The target was an SCP2 domain-containing protein from the Asgard group.

Target sequence: MEEMLGMTTKKETIEELENARKELLTEENQKDLKGWTRVVQFHFKDIDEYWHFEVNDGVPGPLVNEEADDADIRIKMDEDVFLGIMAGEINRMKAFTSGKVKVKAALKDISKLTKFM

Starting antibody Fv, with each chain numbered sequentially: VH: QVQLQESGPGLVAPSQSLSITCTVSGFPLSTYRINWVRQPPGKGLEWLGMIRGSGETDYNSALKSRLSISKDNSKSQVFLKMNSLHTDDTARYYCARTEQKSFAYWGQGTTVTVSS VL: DIVLTQSPASLSASVGETVTITCRASGNIGDNLAWYQQKQGKSPQLLVYYADELEDGVPSRFSGSGSGTQYSLKINSLQPDDFGSYYCQHSGLHTWTFGGGTKLEIK

The two are predicted to dock like this:
């Protein structure tokens, strides 16, 4: 149990990252994301794990378990906070305003985060 | 404080190679992308290439066969090498750090003259 | 590769005037466009990123706009310090490019 803590992202977290990434592929989001090219990074600070994916003209690329070079959108939280948001158990606006989720991004990009979180 | 400073040879003969060093401070090269840009006298800006925090590189396709970008993270130095110089490679050479897909931080530039 | 065409190549204006510089992309680049100012003998300085986001410390009389393939930089109420060259720049995932520049001169 302790061997897997702090060094390995949970399987359910990886699944929810994939769900977030794939949500961008919906027909609704593709209309809104045309021309949007960004690198999106999640940092799970409690386990010090990084995940990112590239978005090219609205189309998300594969999920990568590495810190990205110069990510455009950087989202930082504890792993359980992410799972709680994705499950609808934690209000994402409250998590943001309380500092449980920290986001570094241009203002215009913050509104697009709701498409996958 | 983020700073970048270029140093180069000044004068280089045609057909030889150019080497320029960008020395940075105030941030780690392991997590930031550095770009090279040049500007011939009286002309516009030309992007040459970049090196990522990981060490991966991308180059201007027209110049790729002659360019090499490398770095030493422990010395906070990025290196630009250009082979087979022509007189039209005479320019001011800049390094710049990327932030939010733009160049928010620039060096002062170093002038390289290619002449026999 | 994306090609950026700036117009006009040069422009004369007086202090207090409002000017607009345009940048046309050869393909859809979304909002991945930046604007720079360069004064003679100096390094370029970032003005606008993501097409319309003003860099910290840049006066609000500068504004960027556009999407798709058409972009503009507007400078309201020109000041003496605004004369110089202006460049647009596209940032892709792997290749970056500059427009040809616009020289803004005092009339």
């Amino acid at each position: 149990m302790e061997e897997m803590l702090g060094m390995t992202t949970k399987k359910e977290t990886i699944e929810e990252l994939e769900n977030a990434r794939k949500e961008l592929l919906t027909e609704e989001n593709q209309k809104d994301l045309k021309g949007w090219t960004r690198v999106v990074q999640f940092h799970f600070k409690d386990i010090d794990e990084y995940w990112h994916f590239e978005v090219n003209d609205g189309v998300p690329g594969p999920l990568v378990n590495e810190e990205a070079d110069d990510a455009d959108i950087r989202i930082k939280m504890d792993e359980d906070v992410f799972l709680g948001i994705m499950a609808g158990e934690i209000n994402r606006m409250k998590a943001f305003t309380s500092g449980k989720v920290k986001v570094k991004a241009a203002l215009k990009d913050i509104s697009k985060l709701t498409k996958f979180m | 404080q983020v700073q970048l400073q270029e140093s180069g040879p000044g004068l280089v003969a045609p057909s030889q190679s150019l080497s320029i060093t960008c020395t940075v401070s105030g941030f780690p090269l392991s997590t930031y992308r550095i770009n090279w840009v040049r500007q011939p006298p009286g002309k516009g800006l030309e992007w040459l290439g970049m090196i990522r925090g990981s060490g991966e590189t991308d180059y201007n396709s027209a110049l790729k066969s002659r360019l090499s970008i490398s770095k030493d993270n422990s010395k906070s130095q990025v290196f630009l090498k250009m082979n087979s110089l022509h007189t039209d490679d005479t320019a001011r050479y800049y390094c710049a750090r990327t932030e939010q897909k733009s160049f928010a931080y620039w060096g002062q530039g170093t002038t390289v003259t290619v002449s026999s | 590769d994306i090609v950026l065409t700036q117009s006009p190549a040069s422009l004369s204006a007086s202090v207090g005037e409002t000017v607009t510089i345009t940048c046309r992309a050869s393909g859809n680049i979304g909002d991945n466009l930046a604007w720079y100012q360069q004064k003679q003998g100096k390094s370029p300085q970032l003005l606008v990123y993501y097409a319309d986001e003003l860099e910290d410390g840049v006066p609000s009389r500068f504004s960027g706009s556009g999407s798709g393939t058409q972009y503009s930089l507007k400078i309201n109420s020109l000041q003496p310090d605004d004369f110089g060259s202006y460049y647009c720049q596209h940032s892709g995932l792997h290749t970056w490019t500059f427009g040809g520049g616009t020289k803004l001169e005092i009339k």

All structures and binding outcomes described here were computed, and none was measured.

## Mutant 1

The sequence containing heavy-chain R52K/light-chain G30D was predicted to bind the target far more loosely than the starting design. Heavy-chain Arg52 had rested against target Asp69, while light-chain Gly30 had only grazed target Gly35. The mutant could not be placed reliably on the target, and neither substitution could be blamed separately. The starting design was kept.

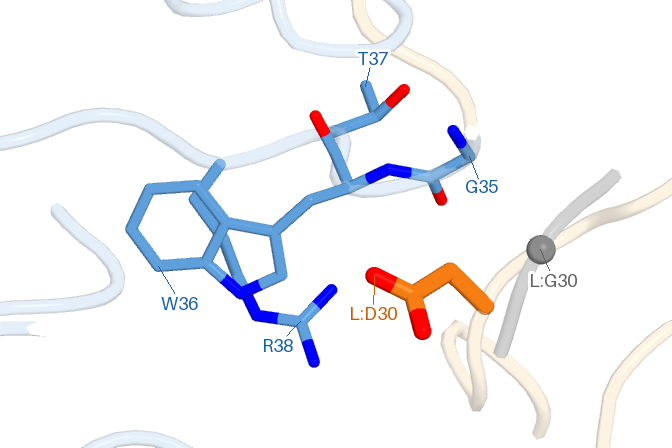
Light-chain G30D near target Gly35, Trp36, Thr37 and Arg38, with the old side chain in gray, the new one in orange and target residues in blue. Dashes in these pictures mark polar contacts in a single prediction; only those that persist from model to model count as bonds in the text.

## Mutant 2

Heavy-chain E99D fell far below the best design so far in predicted binding and was dropped. Glu99, in CDR-H3, had formed a salt bridge with target Lys104. Aspartate keeps the charge but is one methylene shorter, so reach may have mattered, although there was no dependable model of the complex to confirm this.

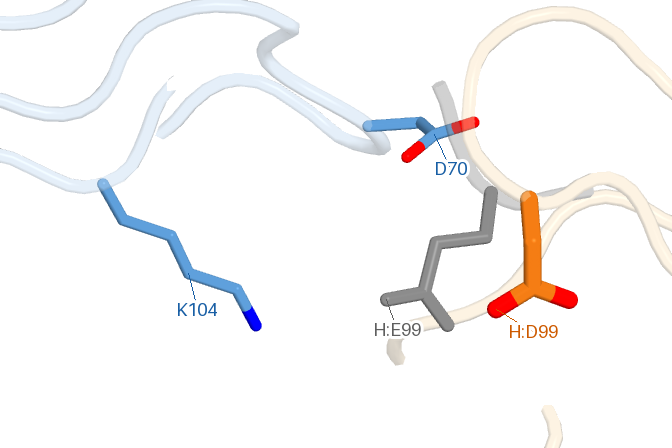
Heavy-chain E99D with target Asp70 and Lys104.

## Mutant 3

Engineered into the starting design, heavy-chain G53H tightened predicted binding and was carried forward. Gly53, in CDR-H2, had offered only a backbone hydrogen bond to target Asp69. His53 kept that bond, lay against Asp69 and added side-chain hydrogen bonds to target Glu66 and Asp69.

Nearby, heavy-chain Arg33 gained packing and a salt bridge with Asp69, while heavy-chain Arg52 lost its packing and Ser54 its backbone bond to that residue. A hydrogen-bond donor where there had been no side chain probably suited this acidic target loop.

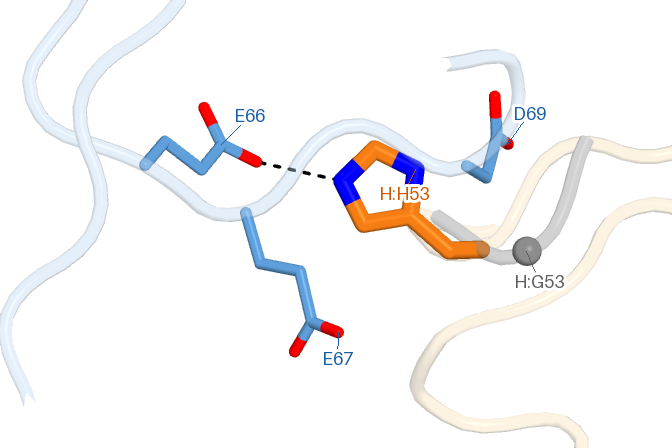
Heavy-chain G53H with target Glu66, Glu67 and Asp69.

## Mutant 4

Heavy-chain E99D, now in the His53 background, was likely a large setback. Glu99 had still been paired with target Lys104, and shortening it again left no credible bound arrangement. The added CDR-H2 contacts apparently could not compensate, and glutamate stayed.

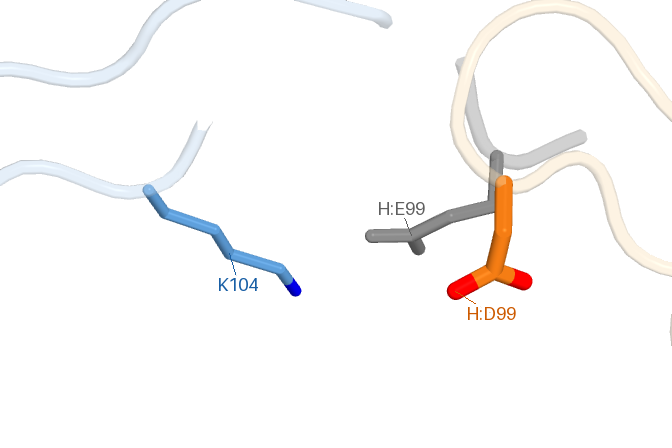
Heavy-chain E99D beside target Lys104.

## Mutant 5

Light-chain Y50K/L93I reduced predicted binding and was not kept. Tyr50, in CDR-L2, had lain against target Arg38, Asp72 and Ala106, with a hydrogen bond to Asp72 and a backbone hydrogen bond to target Lys108. Lys50 merely brushed Lys108. In CDR-L3, Ile93 packed against target Thr37, Val39 and Glu54, where leucine had only skimmed Glu54.

Among other shifts, heavy-chain His53 lost its bond to target Glu66, and heavy-chain Lys101 came close to the like charge of target Arg38. Losing the aromatic ring may have outweighed the new packing, but the substitutions were not tested apart.

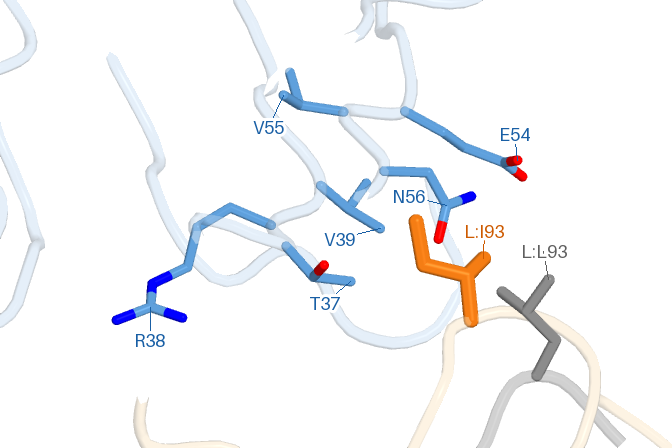
Light-chain L93I with target Thr37, Val39, Glu54 and Asn56.

## Mutant 6

The sequence containing heavy-chain R52Y/E99Y was predicted to bind far more loosely than the best design so far and was discarded. Arg52 had been in only marginal contact with target Asp69, whereas Glu99 had held the salt bridge to target Lys104. Neutral tyrosines cannot form ion pairs, but with no reliable pose and two changes at once, the cause remained open.

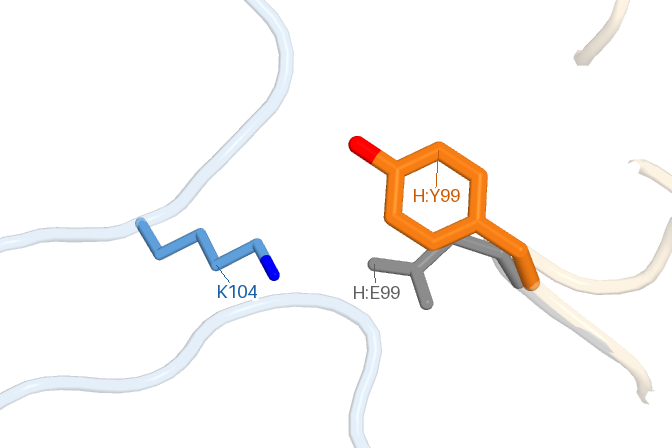
Heavy-chain E99Y near target Lys104, with the mutant laid onto the earlier design's pose.

## Mutant 7

Heavy-chain R33Y greatly underperformed the best design so far in the predictions. Arg33, in CDR-H1, had packed against target Asp69 and Asp70 and formed salt bridges with both. The tyrosine mutant had no convincing placement on the target. Its ring presumably could not replace a guanidinium group spanning two carboxylates, and arginine was retained.

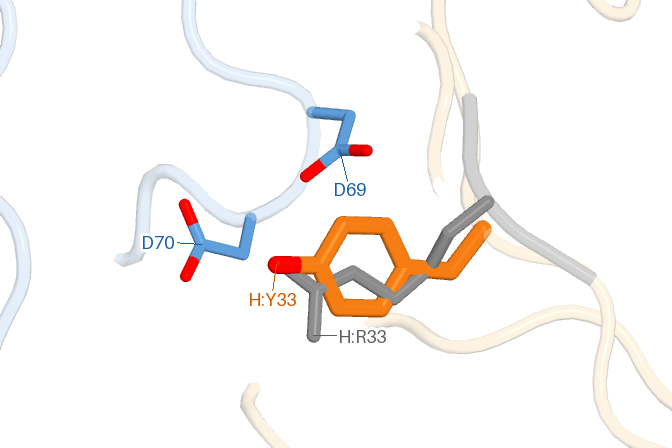
Heavy-chain R33Y overlaid on the earlier design's pose, with target Asp69 and Asp70.

## Mutant 8

Introduced into the best design so far, heavy-chain T31R tightened modelled binding and was adopted. Thr31, in CDR-H1, had simply leaned on target Glu67, and Arg31 turned that contact into a salt bridge. Light-chain Asn32 also gained a hydrogen bond to the backbone of target Thr37. The long, positive side chain probably helped by pairing with another carboxylate of the acidic loop.

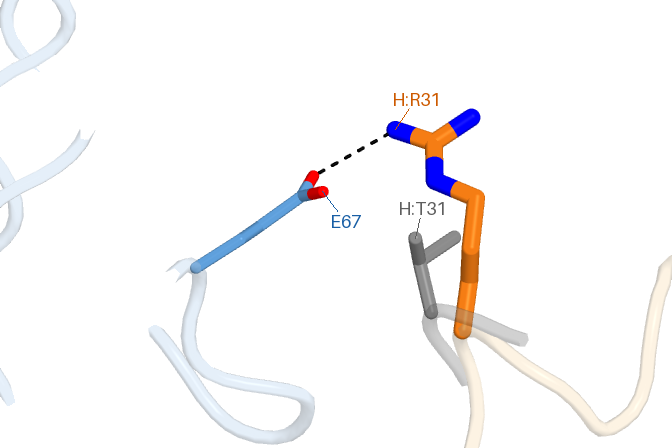
Heavy-chain T31R beside target Glu67.

## Mutant 9

Heavy-chain I34V/light-chain E53Q was likely an improvement, and both substitutions were carried forward. Neither isoleucine nor valine at heavy-chain position 34 touched the target consistently. Light-chain Glu53 had rested on target Lys108, while Gln53 made no lasting contact in this model. The contacts did not explain the gain.

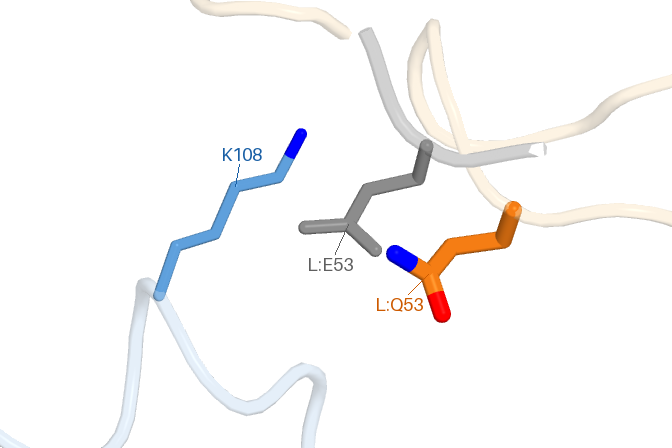
Light-chain E53Q with target Lys108.

## Mutant 10

Heavy-chain R52S with light-chain G30R/D31F sharply reduced predicted binding and was rejected. By this stage, heavy-chain Arg52 had formed salt bridges with target Asp69 and Asp70. In CDR-L1, Gly30 had made a backbone hydrogen bond to target Arg38, and Asp31 had packed and paired with target Lys108.

No trustworthy complex emerged for the mutant. Removing charge pairs from both chains and placing an arginine near target Arg38 could each have contributed.

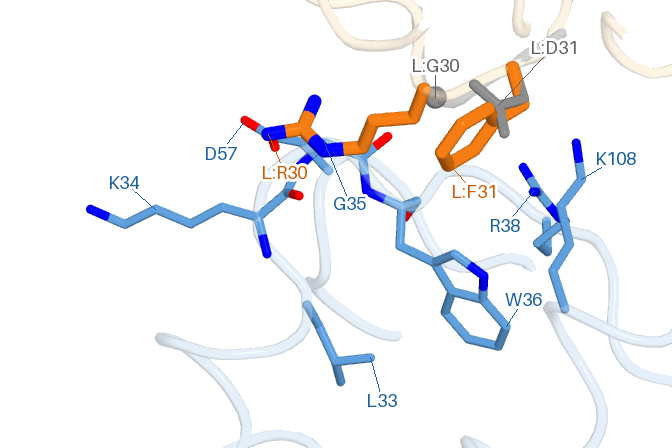
Light-chain G30R/D31F laid onto the earlier design's pose, near target Lys34, Gly35, Arg38 and Lys108.

## Mutant 11

The sequence containing heavy-chain E99G was expected to bind more loosely, so Glu99 stayed. In this background, neither glutamate nor glycine made a persistent target contact, which left the loss unexplained by contacts. Glycine may have made CDR-H3 more flexible, or removed an intermittent attraction to target Lys104.

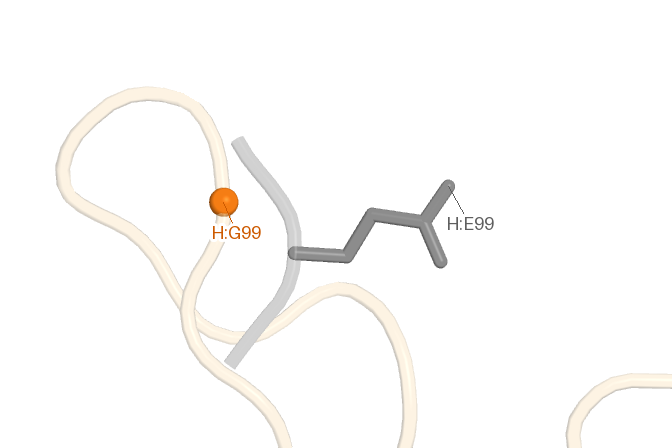
Heavy-chain E99G, with no target residue close enough to be drawn.

## Mutant 12

The set of heavy-chain K101R/A104L and light-chain H94D outperformed the best design so far in predicted binding and replaced it. In CDR-H3, Lys101 had packed and formed a salt bridge with target Asp72. Arg101 kept both interactions and also bridged to target Asp70.

Heavy-chain position 104 had no stable contact before or after. Light-chain Asp94 gave up the histidine's faint contact with target Glu54, and light-chain Tyr50 stopped packing against Asp72. Arginine's broader charged group was a plausible source of the gain, but no mutant isolated it.

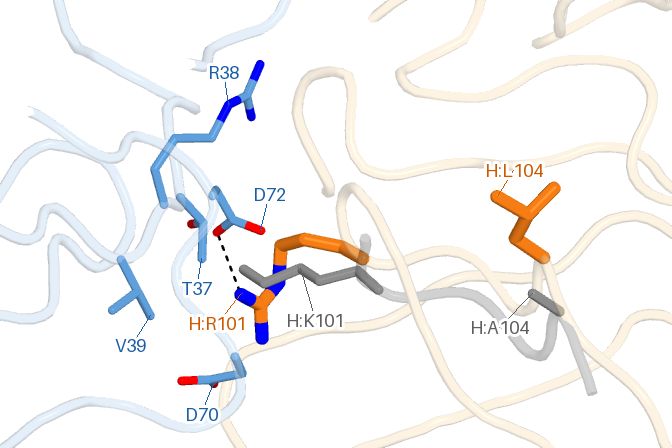
Heavy-chain K101R/A104L with target Thr37, Arg38, Asp70 and Asp72.

## Mutant 13

Built into the best design so far, light-chain L93D greatly loosened predicted binding and was set aside. Leu93 had nestled against target Thr37, Glu54 and Asn56. The mutant docked differently, with Asp93 making a backbone hydrogen bond to target Arg38 and touching target Lys108. A carboxylate probably fitted the original site poorly, since it removed nonpolar packing and would have faced the negative Glu54.

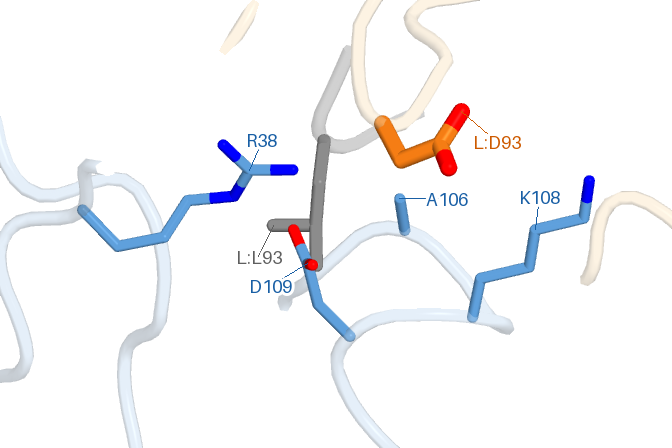
Light-chain L93D with target Arg38, Ala106, Lys108 and Asp109, with the old binder laid onto the new pose.

## Mutant 14

Heavy-chain R33Q was likely a major setback and was not adopted. Arg33's packing and salt bridges with target Asp69 and Asp70 gave way to a backbone hydrogen bond from Gln33 to Asp70. Heavy-chain Arg52 settled against Asp69, but heavy-chain His53 lost its bond to target Glu66. As with tyrosine, a polar but neutral side chain seemed insufficient here.

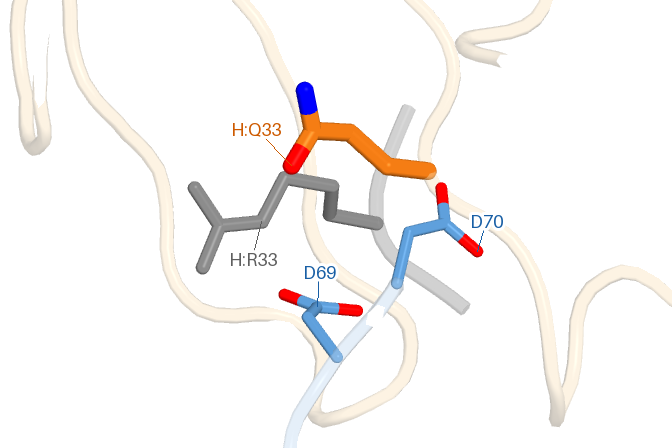
Heavy-chain R33Q with target Asp69 and Asp70.

## Mutant 15

Light-chain Y50D cut predicted binding steeply, and tyrosine was kept. Tyr50 had covered target Arg38, Ala106 and Lys108 and made a backbone hydrogen bond to Lys108. The mutant found no well-defined binding position, despite the positive charges nearby. Together with the earlier lysine mutant, this suggested that the site favored a broad packing surface over a charge of either sign.

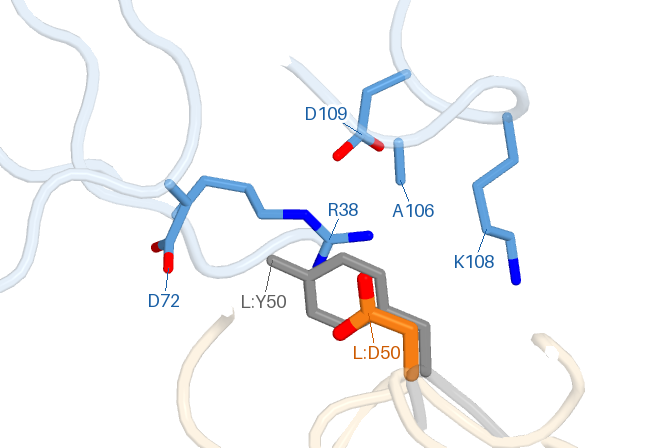
Light-chain Y50D laid onto the earlier design's pose, with target Arg38, Asp72, Ala106 and Lys108.

## Mutant 16

The sequence containing heavy-chain R31P/Y32N/R33K was predicted to bind far more loosely and was dropped. Pro31 traded the salt bridge with target Glu67 for a glancing contact with target Arg74, and Asn32 lost the tyrosine's slight touch on target Asp69. Lys33 still lay against target Asp70 but formed neither of arginine's salt bridges.

Heavy-chain His53 also lost its side-chain bonds to target Glu66 and Asp69, and light-chain Leu93 came away from target Glu54. Positive charge alone may not have sufficed at position 33, though proline could also have reshaped CDR-H1.

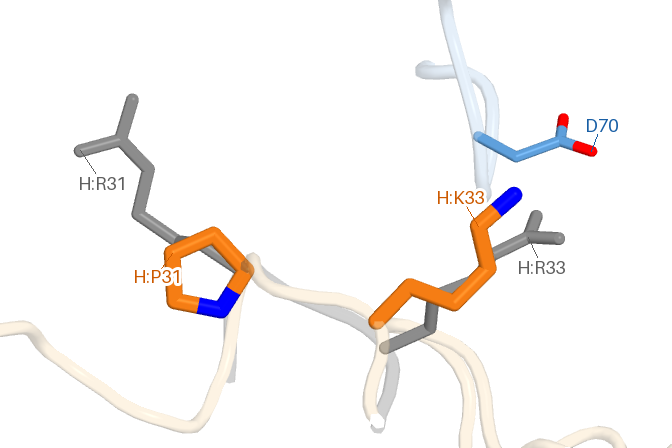
Heavy-chain R31P/R33K near target Asp70, with the old binder laid onto the new pose.

## Final design

The best design overall was mutant 12, which carried heavy-chain T31R/I34V/G53H/K101R/A104L and light-chain E53Q/H94D. It was predicted to bind far better than the starting design, and its interface was modelled with confidence.

Final sequence: VH: QVQLQESGPGLVAPSQSLSITCTVSGFPLSRYRVNWVRQPPGKGLEWLGMIRHSGETDYNSALKSRLSISKDNSKSQVFLKMNSLHTDDTARYYCARTEQRSFLYWGQGTTVTVSS VL: DIVLTQSPASLSASVGETVTITCRASGNIGDNLAWYQQKQGKSPQLLVYYADQLEDGVPSRFSGSGSGTQYSLKINSLQPDDFGSYYCQHSGLDTWTFGGGTKLEIK

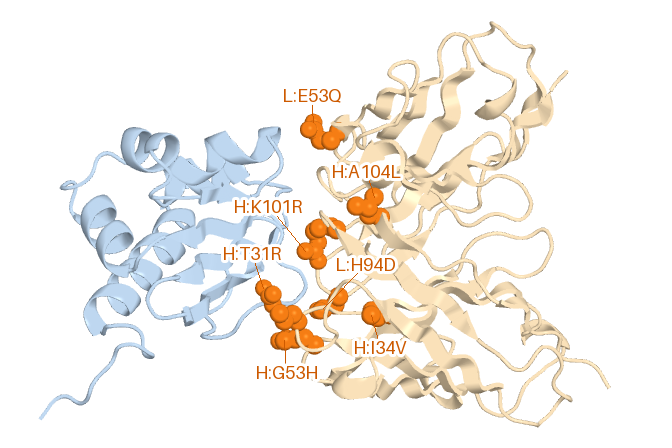
The final complex, with the target in pale blue, the binder in pale orange and side chains that differ from the start as orange spheres.

## What the predictions favored

The predictions favored arginines and hydrogen-bond donors facing the target's acidic stretch from Glu66 to Asp72. On the heavy chain, Arg31 paired with Glu67, Arg33 with Asp69 and Asp70, and Arg101 with Asp70 and Asp72, while His53 bonded to Glu66 and Asp69. Single substitutions supported Arg31, Arg33 and His53, whereas Arg101 was tested only in combination.

The target's basic residues were met by acids, with heavy-chain Glu99 at Lys104, light-chain Asp31 at Arg38 and Lys108, and light-chain Asp52 at Lys108. The preferred packing came from aromatic light-chain Tyr50 against target Arg38, Ala106 and Lys108, and from nonpolar light-chain Leu93 against target Thr37, Glu54 and Asn56.

The predictions argued against replacing heavy-chain Arg33, shortening heavy-chain Glu99 even to aspartate, or putting a carboxylate at light-chain position 50 or 93.